# Antibody Fv variants against a Methylobacterium protein

The target was a Methylobacterium protein of unassigned function.

Target sequence: MCHRLQILIALTLFAFPVQAAGPGRQATGIFERKEDGYEQGVVVKASGASGYVAEFSVGSRGCGGGVTMKGRSTGPRTILFSKTENGQTCRIMARYSPDLRSVALEEDGCLAWHGASCEFQGTLTRKGR

Starting Fv: VH: QVQLVQSGAEVKKPGASVKVSCKAFGYTFLKYNIHWVRQAPGQGLEWVGWITPGVGFTNYAQKFQGRVTMTRDTSISTAYMELSRLRSDDTAVYYCARNDEDTTYFDIWGQGTMVTVSS VL: DIQMTQSPSSVSASVGDRVTIACRASESIKNDLNWYQQRPGKAPQLLIYASNKLHSGVPSRFSGSGSGTDFTLTINSLQPEDFATYYCQQVGSLHFTFGGGTKLEIK

In silico complex, binder last:
Amino acid sequence: MCHRLQILIALTLFAFPVQAAGPGRQATGIFERKEDGYEQGVVVKASGASGYVAEFSVGSRGCGGGVTMKGRSTGPRTILFSKTENGQTCRIMARYSPDLRSVALEEDGCLAWHGASCEFQGTLTRKGR
Amino acid sequence: QVQLVQSGAEVKKPGASVKVSCKAFGYTFLKYNIHWVRQAPGQGLEWVGWITPGVGFTNYAQKFQGRVTMTRDTSISTAYMELSRLRSDDTAVYYCARNDEDTTYFDIWGQGTMVTVSS
Amino acid sequence: DIQMTQSPSSVSASVGDRVTIACRASESIKNDLNWYQQRPGKAPQLLIYASNKLHSGVPSRFSGSGSGTDFTLTINSLQPEDFATYYCQQVGSLHFTFGGGTKLEIK
Repeated sequence: MCHRLQILIALTLFAFPVQAAGPGRQATGIFERKEDGYEQGVVVKASGASGYVAEFSVGSRGCGGGVTMKGRSTGPRTILFSKTENGQTCRIMARYSPDLRSVALEEDGCLAWHGASCEFQGTLTRKGR
Repeated sequence: QVQLVQSGAEVKKPGASVKVSCKAFGYTFLKYNIHWVRQAPGQGLEWVGWITPGVGFTNYAQKFQGRVTMTRDTSISTAYMELSRLRSDDTAVYYCARNDEDTTYFDIWGQGTMVTVSS
Repeated sequence: DIQMTQSPSSVSASVGDRVTIACRASESIKNDLNWYQQRPGKAPQLLIYASNKLHSGVPSRFSGSGSGTDFTLTINSLQPEDFATYYCQQVGSLHFTFGGGTKLEIK
């Protein structure tokens, strides 16, 4: 009696965590940051009911890179993107503004996908309306 | 010693494609970017685009978007530029040139490859 | 893309003369400008980078100046080997552009 209820509660709480409600389809779009000789971009698309695919890019006058990654929401305005290739894992956390018109990107482990003097990290603004 | 050596002259018909090679000698290929610059007969220099040898990132001048593809083979220290749907005004000498990640000037240039497009 | 206007398109001069070549950018490129020399039938060679810095081995009779939108290349006391075409190049954006060139001919 008690052990079956405890197992079901414990399994439900630990084995299948509730997926946080995400920013929805309004998180999709094209976001850019352009400075003198330095540009960053992300194109976010929906993938399935609750997933995302994003194409990240960075370019300077002497450095560049790009990666396409799958993402899952981690909160109402956050998406974690990740990719593992050849034993290396790139992660990019996307933190949206409340109005979803800008996104702050923080990268970890992505040096295999860009040069040393440029990075995906930055705050990007939605292109268009 | 340090040099970029390009493939030989090419003659093509309109609508065809051309692929020019640029082989690096005397330096660490992965440490320098490769740019492509063309020059029509009697005309000035025109930047086509560039490729990073490590990750293979490319950036093309707007005029060439959709017609140019730049690639490299790091095992033989060679960069390539392919231009498709050729027209007569693509007739030019095509140069490769290098810069390192921290600089924006082209210190070493290839000898150039003449590409002639005629009907 | 940033437009580069180079003037004059050609100039005739004698050995020993002083020549000034101008480039104007359509928007500020700070000091992100290079100069190249191209002799007939040869690839370009770097002369000056960052507006005013001489590349290794370039004679001191060459000098560059300017910032923002207006730049000049000056050749003091022309030598026979200086008769060539000169190009400026902006590198202040992700899409590099060259000026139209200035052909320096012997008078």

All structures and effects on binding described here were predicted computationally, and none was measured in the laboratory.

## CDR-L3 and CDR-H2

Light-chain L94->V (numbered sequentially along each chain) was expected to leave binding about unchanged. In the starting design, this CDR-L3 leucine lay against target G37, E39, G59, S60 and R61. The shorter valine still reached G37, E39 and S60, which suggested that a compact aliphatic side chain sufficed. The starting design remained the template, the best design so far, from which each mutant was made and against which it was judged.

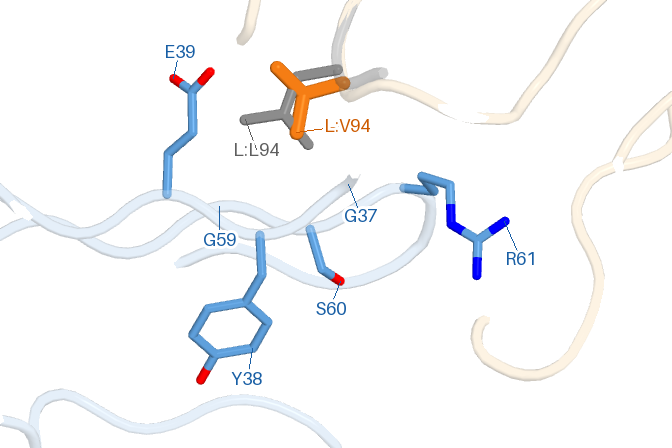
Light-chain L94->V, with the old side chain in gray, the new one in orange, and target G37–E39 and G59–R61 in blue. Each close-up shows one of several predicted models, with close polar atoms joined by dashes; the discussion ignores those that don't recur across predictions.

Heavy-chain V55->N, in CDR-H2, was expected to hurt binding. Valine had rested against target W113 and H114, whereas the mutant could not be placed reliably on the target. A polar amide may have been a poor partner for those rings, and the mutation was discarded.

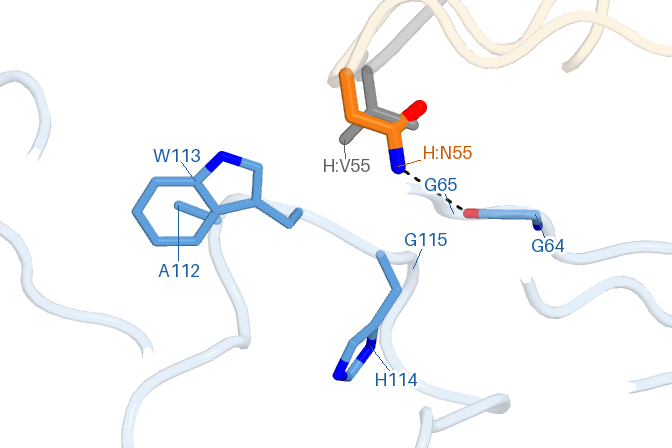
Heavy-chain V55->N, shown with target G64, G65 and A112–G115.

For light-chain L94->H, the prediction was that binding would be badly hurt. No dependable bound structure emerged to show what became of leucine's contacts around target E39 and S60. Since valine had been tolerated, the rigid, more polar imidazole was a plausible cause.

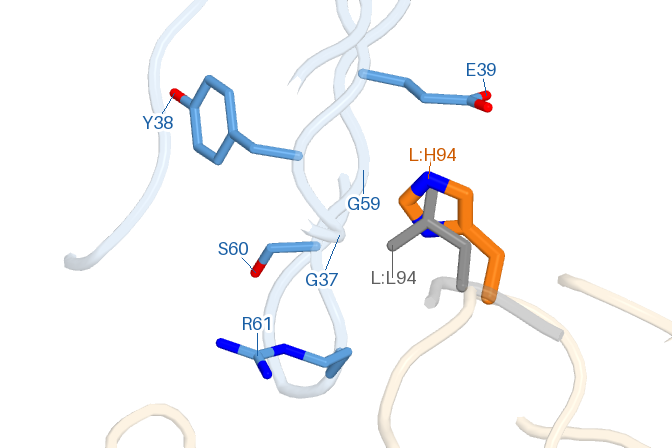
Light-chain L94->H, shown with target G37–E39 and G59–R61.

Heavy-chain V55->L was expected to hurt. Leucine preserved the hydrophobic character of the valine beside target W113 and H114, yet the mutant's binding mode was uncertain. Hydrophobicity alone therefore seemed insufficient, and the length or branching of the side chain probably mattered.

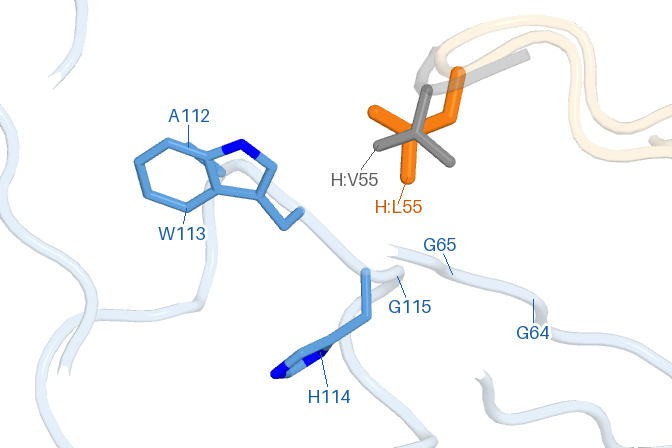
Heavy-chain V55->L, with target G64, G65 and A112–G115 drawn.

Heavy-chain W50->Y, also in CDR-H2, was predicted to hurt severely. The tryptophan had covered target R61, G62 and C63, a loop in which glycine leaves the backbone accessible to a flat ring. The mutant had no trustworthy placement, so it could only be inferred that tyrosine's smaller ring was an inadequate replacement for the indole.

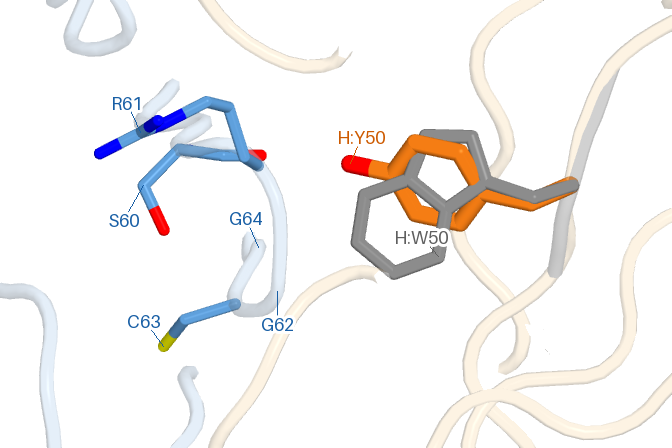
Heavy-chain W50->Y beside target S60–G64, with the mutant superimposed on the template's pose.

Heavy-chain V55->T was expected neither to help nor to hurt appreciably, although the Fv shifted on the target. Threonine met target E39, S57 and V58 instead of W113 and H114. Heavy-chain L30 gained a backbone-to-backbone hydrogen bond with target G65 and a contact with G66, while heavy-chain K31 settled against target H114.

In exchange, heavy-chain N33 lost its hydrogen bond to the target G62 backbone, and heavy-chain W50 parted from target G62 and C63. These changes apparently offset one another, and the template kept valine.

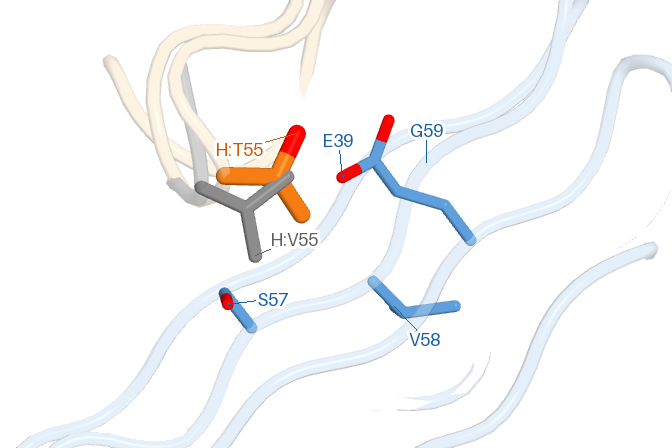
Heavy-chain V55->T near target E39 and S57–G59, with the template superimposed on the mutant's pose.

Heavy-chain F57->Y was expected to help, and this mutant became the template. Both rings lay against target G64 and G65, strand residues with no side chains to obstruct an aromatic face. The added hydroxyl showed no new interaction, so the contacts did not explain the gain.

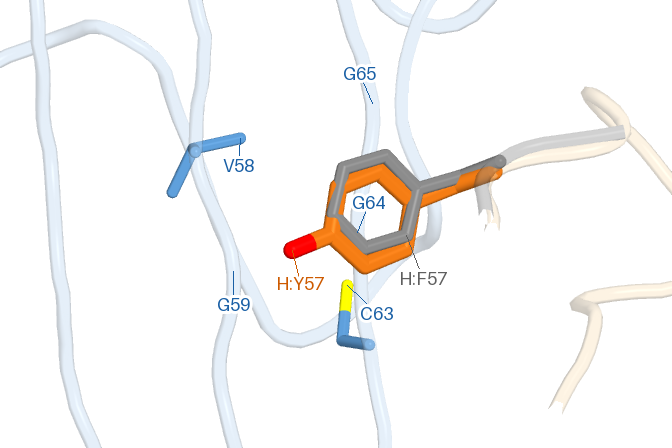
Heavy-chain F57->Y beside target V58, G59 and C63–G65.

Heavy-chain G54->K was predicted to help, and it was carried forward alongside Y57. Glycine had made no consistent contact with the target, but lysine formed hydrogen bonds to the backbone of target L111 and H114. These residues lay at the end of a short helix, where exposed carbonyl oxygens can accept hydrogen bonds from an ammonium group. The long side chain probably gave CDR-H2 an additional anchor.

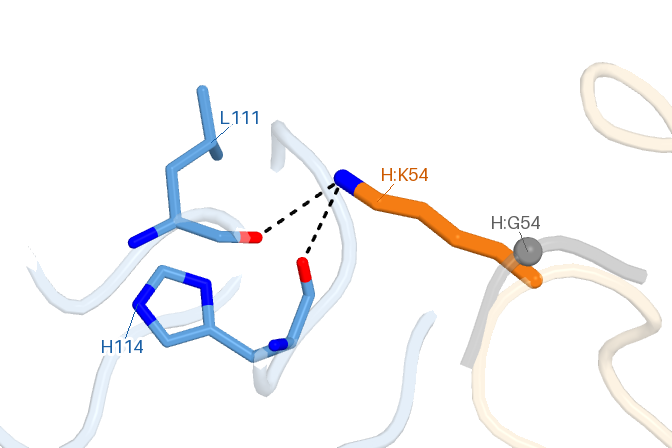
Heavy-chain G54->K, shown with target L111 and H114.

Heavy-chain W50->I was expected to hurt greatly. Of the target stretch R61–C63 covered by tryptophan, isoleucine touched only G62. Elsewhere, heavy-chain V55 left target H114, heavy-chain E101 lost its hydrogen bond to the target A116 backbone, and light-chain L94 separated from target R61.

New contacts formed from heavy-chain T52 and V55 to target G64 and G65, respectively, and heavy-chain Y57 hydrogen-bonded to target E39. They evidently did not compensate, suggesting that the broad indole helped to seat the surrounding loops.

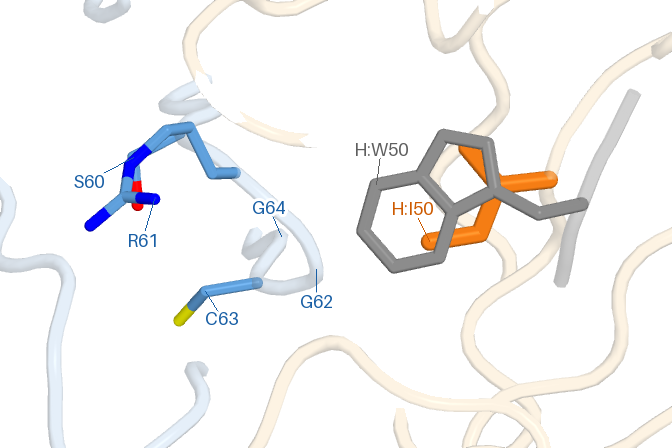
Heavy-chain W50->I, shown with target S60–G64.

## Around target D36 and the R61–G66 segment

With light-chain G92->R, in CDR-L3, little change in binding was expected. Glycine had only grazed target D36 and R61. Arginine lay against D36 and formed a salt bridge with it, but also brought positive charge close to R61. Attraction and repulsion may have cancelled, and the mutation was not retained.

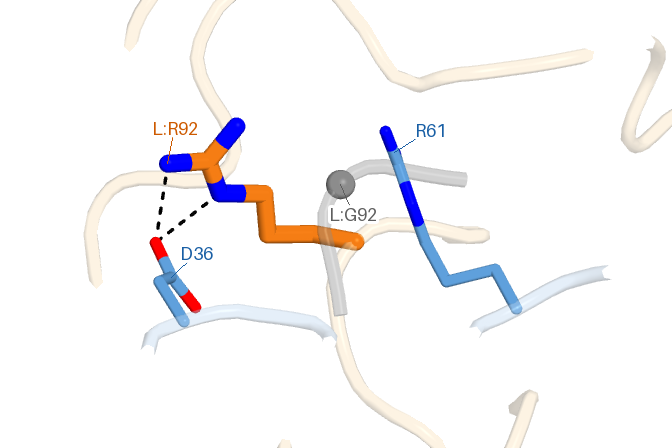
Light-chain G92->R, shown with target D36 and R61.

Heavy-chain V55->S was expected to hurt substantially. Serine exchanged valine's contacts with target W113 and H114 for contacts with G65 and G66, including a hydrogen bond to the G66 backbone. Heavy-chain K54 gained contact with target A112, but heavy-chain W50 and light-chain L94 both lost their packing against target R61, which may have outweighed the gains. As only threonine had matched valine, the position appeared to prefer a small, beta-branched side chain.

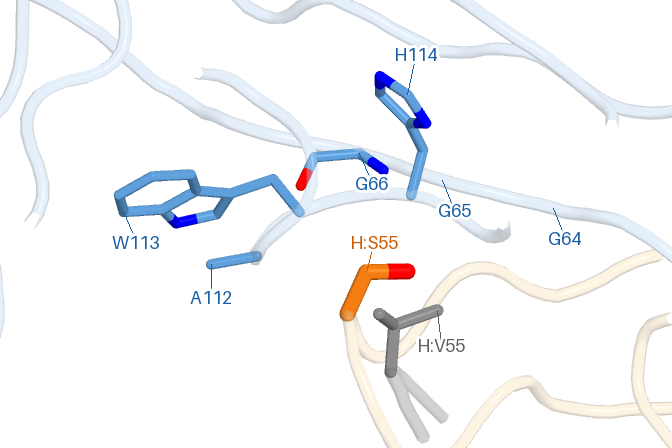
Heavy-chain V55->S, with target G64–G66 and A112–H114 drawn.

Heavy-chain W50->S was predicted to hurt badly, and the mutant's position on the target was unresolved. Serine offered very little surface to replace the indole over target R61–C63. Together with the tyrosine and isoleucine mutants, this pointed to a need for tryptophan's large, flat face.

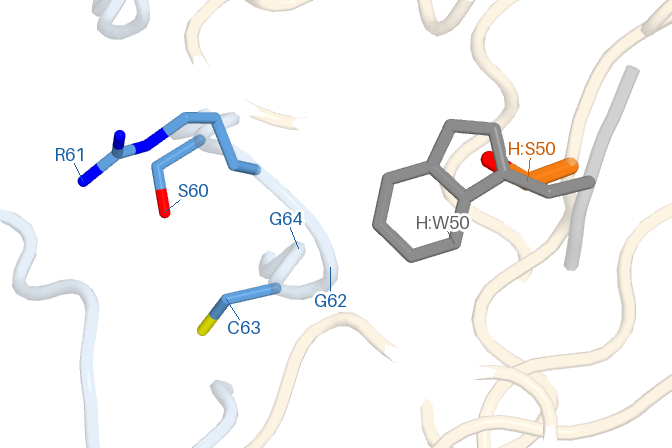
Heavy-chain W50->S, with target S60–G64 drawn.

Light-chain L94->Y was expected to hurt. In the template, leucine touched target G37, E39, S60 and R61, of which tyrosine retained only E39. As with histidine, a rigid ring seemed to fit between these target segments less well than an aliphatic group, and leucine was kept.

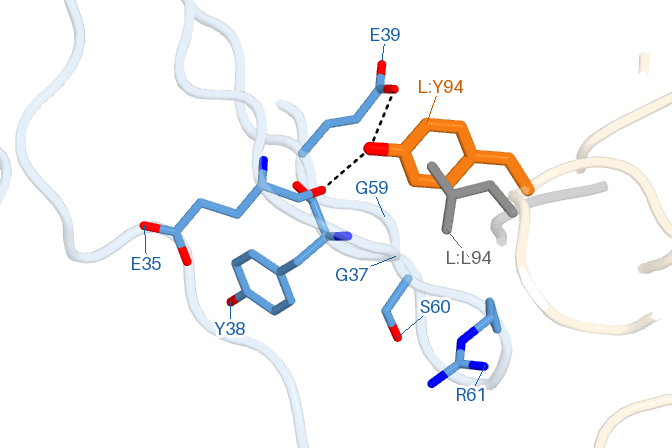
Light-chain L94->Y, shown with target E35, G37–E39 and G59–R61.

## CDR-H3

Heavy-chain T104->L was expected to help, and it was adopted. Both side chains lay against target R61. The larger, nonpolar leucine may have covered the arginine's aliphatic stem more fully, although the unchanged contact partner left the reason uncertain.

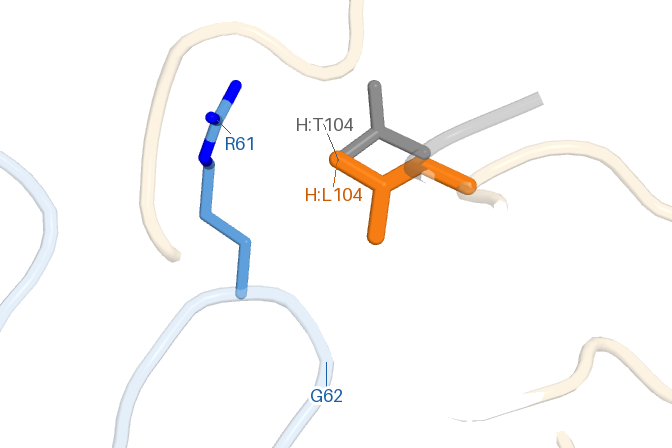
Heavy-chain T104->L beside target R61 and G62.

## The whole interface

The best design combined heavy-chain G54->K, F57->Y and T104->L with the original light chain, and it was predicted to bind far better than the starting Fv.

Final Fv: VH: QVQLVQSGAEVKKPGASVKVSCKAFGYTFLKYNIHWVRQAPGQGLEWVGWITPKVGYTNYAQKFQGRVTMTRDTSISTAYMELSRLRSDDTAVYYCARNDEDTLYFDIWGQGTMVTVSS VL: DIQMTQSPSSVSASVGDRVTIACRASESIKNDLNWYQQRPGKAPQLLIYASNKLHSGVPSRFSGSGSGTDFTLTINSLQPEDFATYYCQQVGSLHFTFGGGTKLEIK

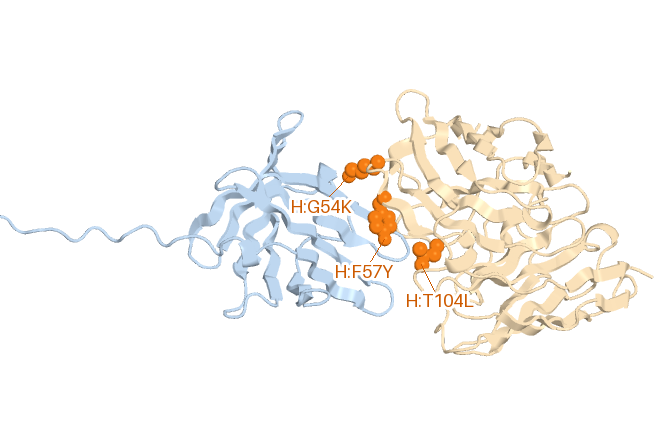
The final complex, with the target in pale blue, the Fv in pale orange, and side chains differing from the start as orange spheres.

The predictions favored a binder that enclosed target R61 and its loop. In the confidently modelled final interface, light-chain D32 supplied an acidic partner for that arginine, and the light-chain V91 backbone hydrogen-bonded to it. Light-chain L94 and F96 and heavy-chain W50 and L104 surrounded it with nonpolar surface. Heavy-chain W50 also spanned target G62 and C63, while heavy-chain N33 hydrogen-bonded to the G62 backbone.

Around this core, the predictions favored heavy-chain lysine at 54 to reach the backbone of target L111 and H114, valine at 55 against target W113, and tyrosine at 57 over target V58, G59 and G64. Heavy-chain E101, which was never varied, hydrogen-bonded to target A116 and S117.

The substitutions to avoid, by these predictions, were smaller residues at heavy-chain 50, asparagine, leucine or serine at heavy-chain 55, and histidine or tyrosine at light-chain 94. Arginine at light-chain 92, close to both target D36 and R61, offered no expected advantage.